# Mutating a minibinder against D-ribose pyranase

Target, D-ribose pyranase: MRRSGLWHPRLAALAAGLGHGDLLVVADAGLPVPRGVEVVDLAVARGEPGLLTVLRPILAELIVEHATLAAELTDRKLIDEITAQLGDIAVTWTTHDELKQQTAGAAAVVRTGEDTPFSNVVLRAGVAF

Starting minibinder, 89 residues: SNQIRNAIKQLLEILKKVAAKFPNPEDAEKAIKMLEEILKGEESYEEKIKKLEEIQKIVEELPDSADATVAKAIIKNLIDMYEELKAAQ

The site combines a target strand carrying Trp93, a helix carrying Arg76 and Ile79, and nearby loops. From binder helix 1, Gln3 and Gln10 hydrogen-bond to the target's backbone. From helix 4, Val70, Ile74 and Asn77 gather around target Trp93, while binder Asp80 pairs with target Arg76.

All structures and binding effects here are a prediction model's presumably sensible guesses, not measurements.

## Step 1: A73Y

A73Y, in helix 4, is predicted to impair binding severely. Alanine rests against target Ala71, and tyrosine extends that contact to Glu72 and Thr74. Although it touches more of the target, the ring is probably too bulky for such a close approach.

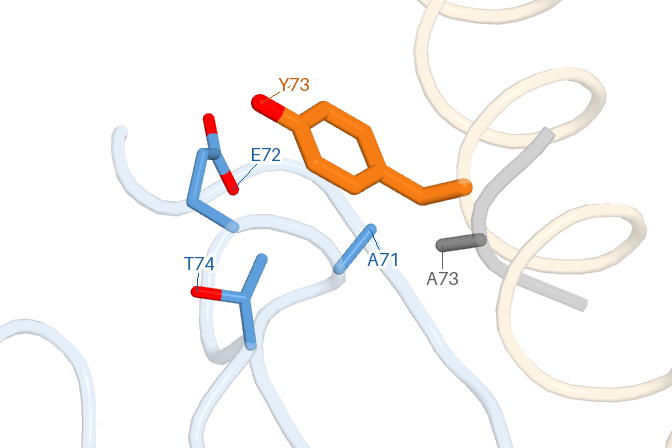
A73Y beside target Ala71, Glu72 and Thr74, with the old side chain gray, the new one orange and target residues blue. Each close-up shows one of several predicted models, with close polar atoms joined by dashes; the description keeps to bonds found in a majority of the models.

## Step 2: I74S

With I74S, the design scores far below the start. Ile74, in helix 4, lies against target Trp93, whereas the serine variant cannot be placed reliably. A small polar side chain presumably leaves the indole ring without hydrophobic support.

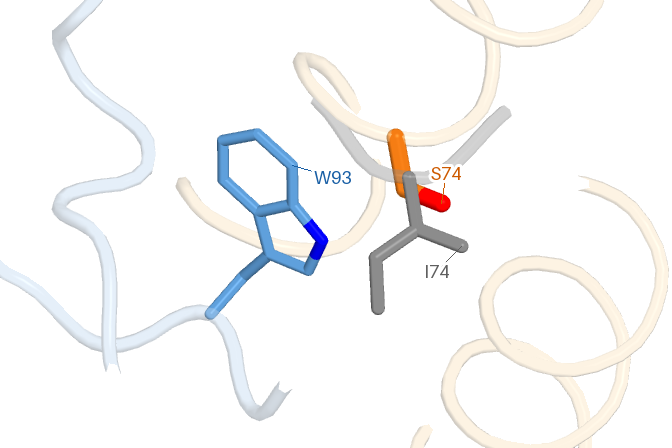
I74S next to target Trp93.

## Step 3: D80E

D80E leaves predicted binding essentially unchanged and is not kept. Either acid reaches from helix 4 to lean on target Arg76 and form a salt bridge, suggesting that charge matters more here than length.

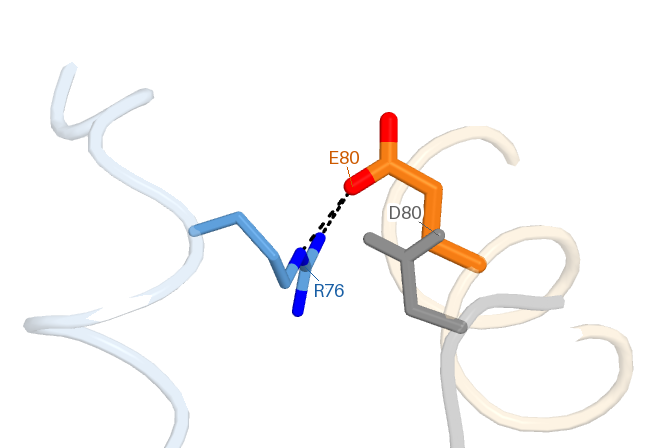
D80E facing target Arg76.

## Step 4: A73I

The A73I variant is expected to be a much weaker binder. Alanine's contact with target Ala71 gives way to an uncertain binding mode. Branched isoleucine, like tyrosine, seems to need more room than this position offers.

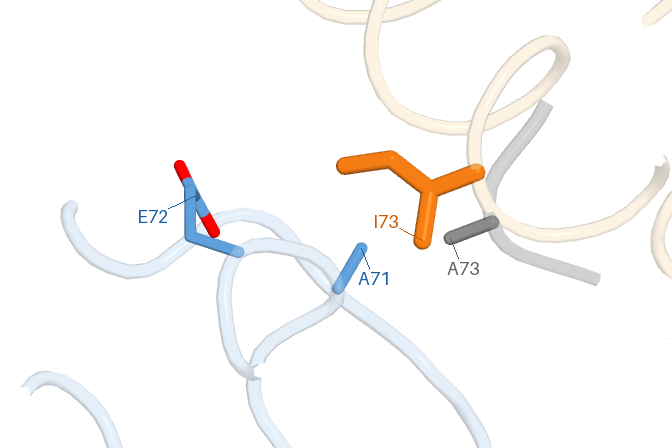
A73I with target Ala71 and Glu72.

## Step 5: Q3E

Q3E is predicted to diminish binding. Gln3 hydrogen-bonds to the backbone of target Gly87 and Ile89, while glutamate instead touches and hydrogen-bonds to target Thr83. A carboxylate lacks the amide's donor hydrogens, which may be why it leaves the loop.

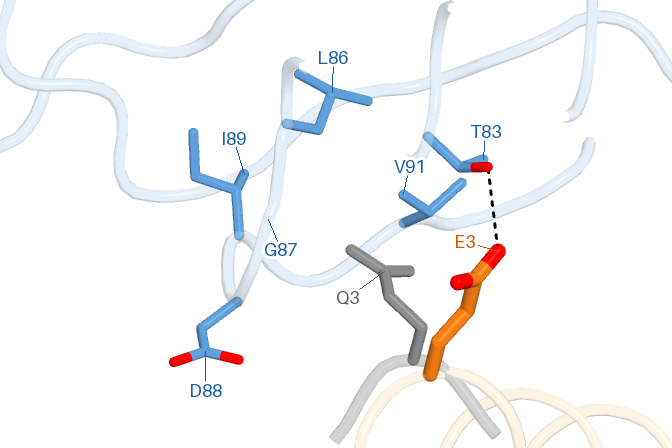
Q3E near target Thr83, Gly87 and Ile89.

## Step 6: Q3H, V70Y, A73G and D80R

Together, Q3H, V70Y, A73G and D80R score far below the start, and no dependable complex emerges. All the replaced residues contact the target, including Val70 at target Trp93 and Thr94. The new arginine might repel target Arg76, but no single mutation can be blamed.

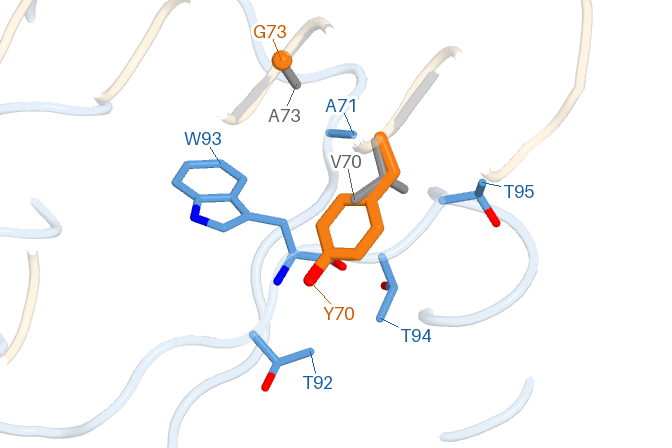
V70Y and A73G, with the variant laid onto the earlier design's pose, near target Ala71, Trp93 and Thr94.

## Step 7: A7M

A7M, in helix 1, is predicted to improve binding and becomes the running best. Alanine has no lasting contact with the target, while methionine just grazes target Trp93. Its flexible hydrophobic chain may help cover the ring, though so light a touch explains little.

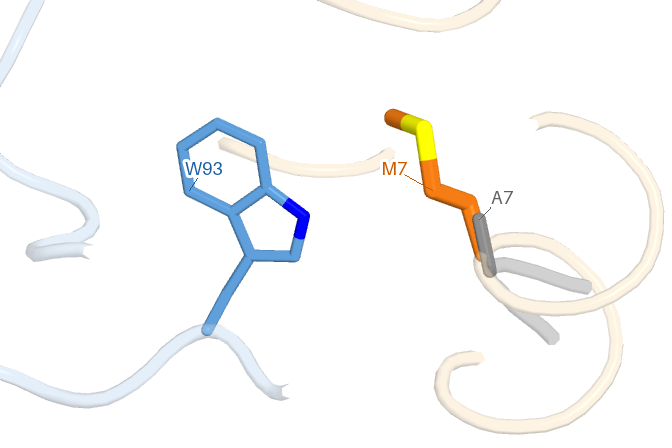
A7M beside target Trp93.

## Step 8: Q3K, M7A, Q56R and V70I

Combining Q3K, M7A, Q56R and V70I gives a much weaker predicted binder, with no trustworthy placement. The set removes the loop-binding Gln3, undoes Met7 and enlarges Val70 beside the target strand. Gln56, in helix 3, has no stable target contact to lose. The individual effects cannot be separated.

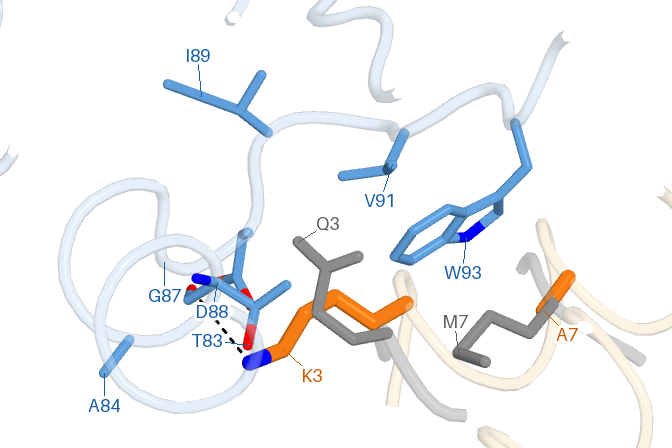
Q3K and M7A with target Gly87, Ile89 and Trp93.

## Step 9: Q3N

Q3N scores far below the running best. Asparagine keeps the amide but loses the backbone bonds to target Gly87 and Ile89, only brushing Thr83 and Val91. Being one methylene shorter, it probably cannot reach the loop.

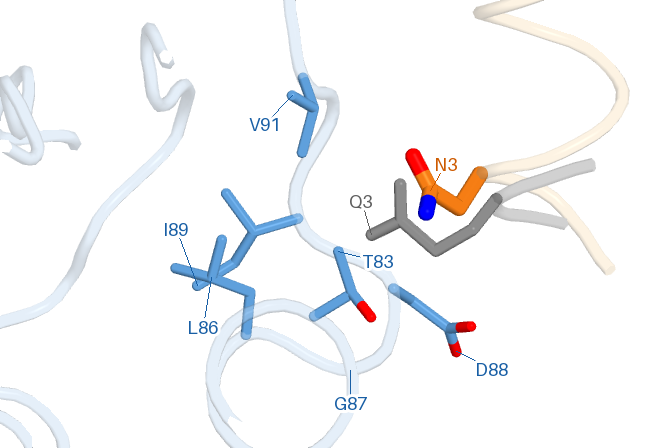
Q3N among target Thr83, Gly87, Ile89 and Val91.

## Step 10: N77F

N77F, in helix 4, is expected to diminish binding sharply. Asparagine hydrogen-bonds to target Arg76. Phenylalanine instead presses against target Ile79 and Trp93, and binder Met7 also settles onto Trp93. The added packing apparently cannot compensate for a rigid ring with no hydrogen-bonding group.

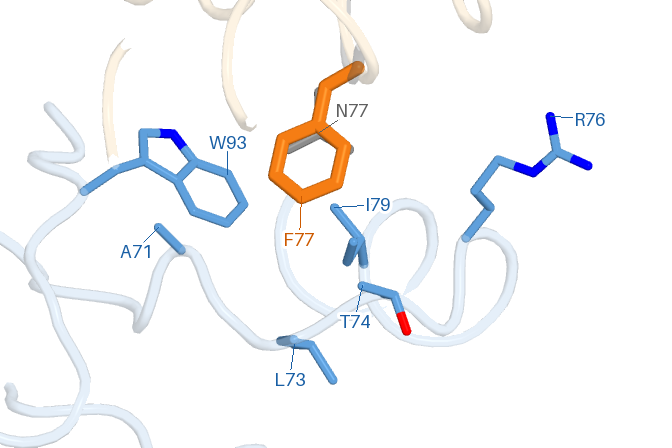
N77F with target Arg76, Ile79 and Trp93.

## Step 11: A66F

A66F is predicted to impair binding greatly. Ala66, in helix 4, only skims target Thr95 and Glu98, and with phenylalanine the binder's position becomes uncertain. A light contact need not mean spare room, and the ring may crowd this polar patch.

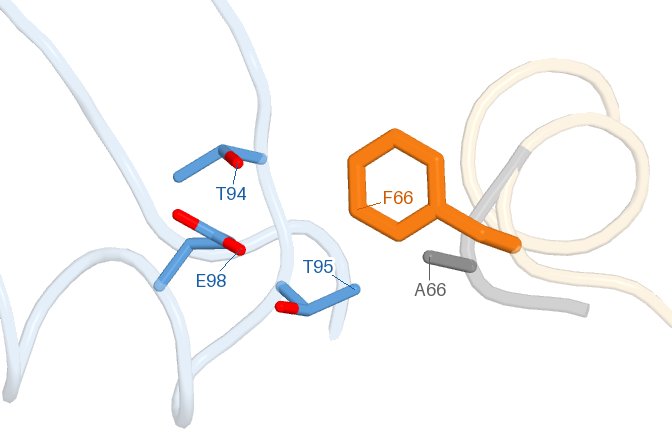
A66F near target Thr94, Thr95 and Glu98.

## Step 12: N77K

N77K is predicted to boost binding and joins A7M in the running best. Lysine trades the hydrogen bond to target Arg76 for bonds to the backbone of target Ala71 and Leu73, and lies along Ile79 and Trp93. Binder Glu84 also comes to rest against target Arg76. Lysine plausibly suits both parts of this niche, with methylenes for the hydrophobic side chains and an amino group for the loop's carbonyls.

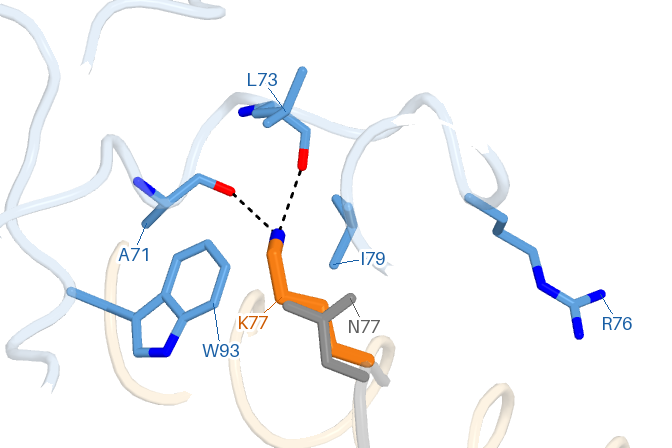
N77K among target Ala71, Leu73, Arg76, Ile79 and Trp93.

## Step 13: V70F

V70F yields what is expected to be a far weaker binder. Valine fits against target Trp93 and Thr94, but the phenylalanine variant finds no convincing arrangement. The larger side chain probably holds helix 4 away from the strand.

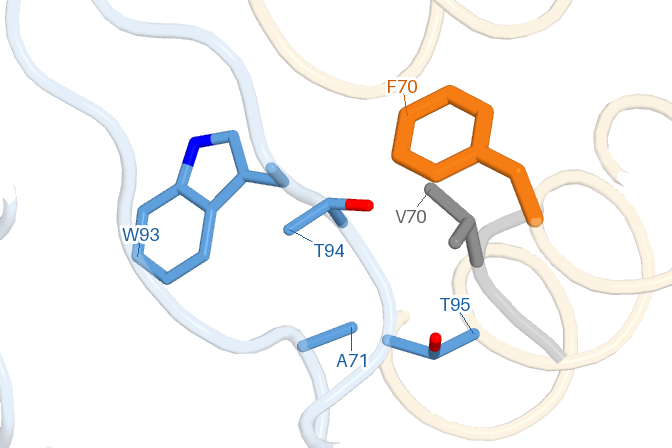
V70F beside target Ala71, Trp93 and Thr94.

## Step 14: M81I

M81I scores about level with the running best and is not carried forward. Met81, in helix 4, has only a glancing contact with target Ile79. Isoleucine loses it, and binder Lys77 also stops touching Ile79, so these contacts appear dispensable.

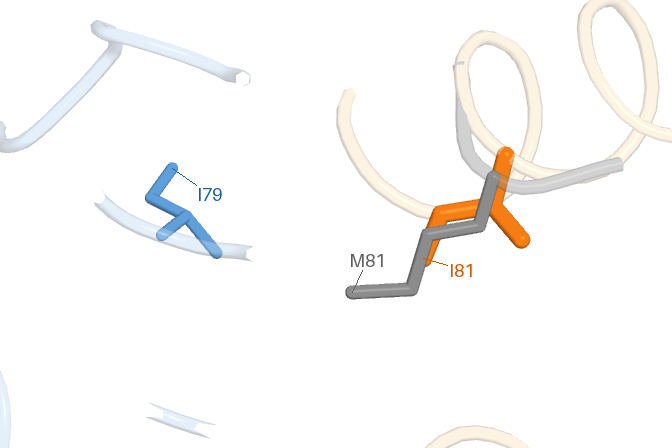
M81I near target Ile79.

## Step 15: L35A, A66S, T69L and E84D

The combination of L35A, A66S, T69L and E84D scores above the running best and replaces it. In helix 4, residue 69 shifts its packing from target Thr95 to Glu72, while Ser66 skims target Thr95 and Glu98 just as alanine does. Asp84 no longer lies against target Arg76 but keeps the salt bridge, and stays near the like-charged target Asp80.

Position 35, in helix 2, has no persistent target contact in either form. Elsewhere, binder Met7 now sits more firmly on target Trp93. The predicted gain cannot be assigned to any one mutation.

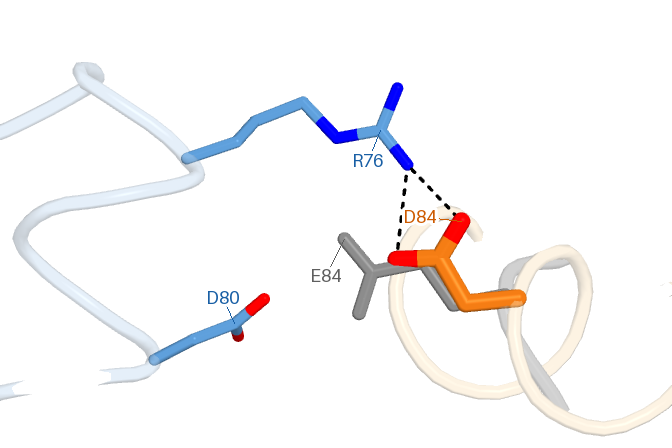
E84D with target Arg76 and Asp80.

## Step 16: Q10V

Predicted binding falls steeply with Q10V. Gln10, in helix 1, lies across target Thr92 and Trp93 and hydrogen-bonds to the Trp93 backbone. With valine, the complex is no longer well defined, probably because a short nonpolar side chain cannot bond to the strand's edge.

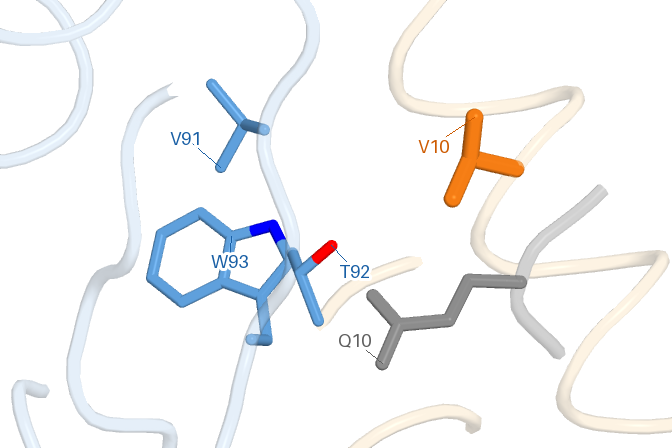
Q10V, with the variant laid onto the earlier design's pose, beside target Val91, Thr92 and Trp93.

## Step 17: K77H

The K77H variant is expected to be a much weaker binder than the running best. Histidine still touches target Trp93 but loses Ile79 and the backbone bonds to Ala71 and Leu73. Its shorter, stiffer side chain seems unable to carry a donor to that target loop.

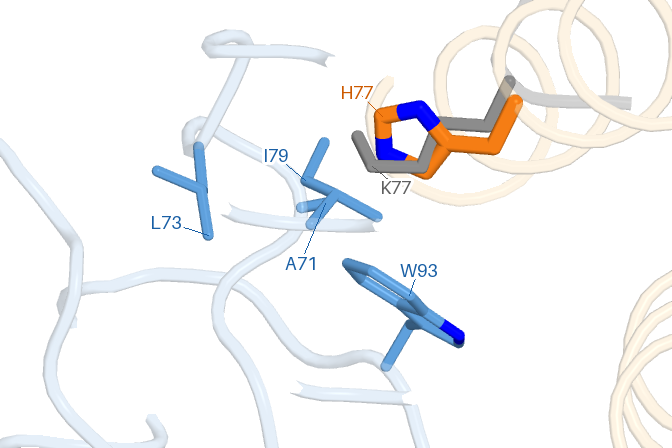
K77H with target Ala71, Leu73, Ile79 and Trp93.

## The resulting design

The best design comes from step 15 and carries A7M, L35A, A66S, T69L, N77K and E84D. It scores far above the start, and its interface is predicted with confidence.

Final sequence: SNQIRNMIKQLLEILKKVAAKFPNPEDAEKAIKMAEEILKGEESYEEKIKKLEEIQKIVEELPDSSDALVAKAIIKKLIDMYEDLKAAQ

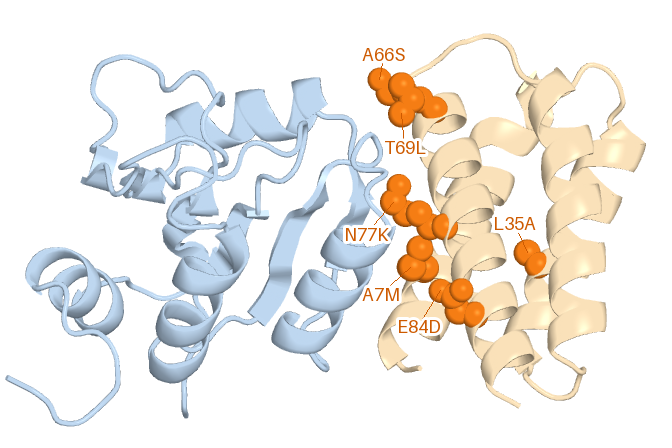
The whole final complex, with the target pale blue, the binder pale orange and side chains that differ from the start as orange spheres.

## What this target wants from a binder

The predictions favor hydrophobic cover for target Trp93, supplied by binder Met7, Val70, Ile74 and the stem of Lys77. Around it, they favor long side chains that hydrogen-bond to the target's backbone: binder Gln3 to Gly87 and Ile89, binder Gln10 to Trp93, and binder Lys77 to Ala71 and Leu73. Acids at binder positions 80 and 84 pair with target Arg76, and either aspartate or glutamate serves at 80. Binder Asn2 also hydrogen-bonds to target Asp88 and binder Leu69 meets target Glu72, though neither is tested alone.

The predictions argue against bulk at binder position 73, aromatic rings at 66, 70 and 77, a small polar residue at 74, and replacements for Gln3 or Gln10 that sacrifice reach or the amide donor. They favor compact side chains where helix 4 appears to run close to the target, and flexible donors where target backbone is within reach.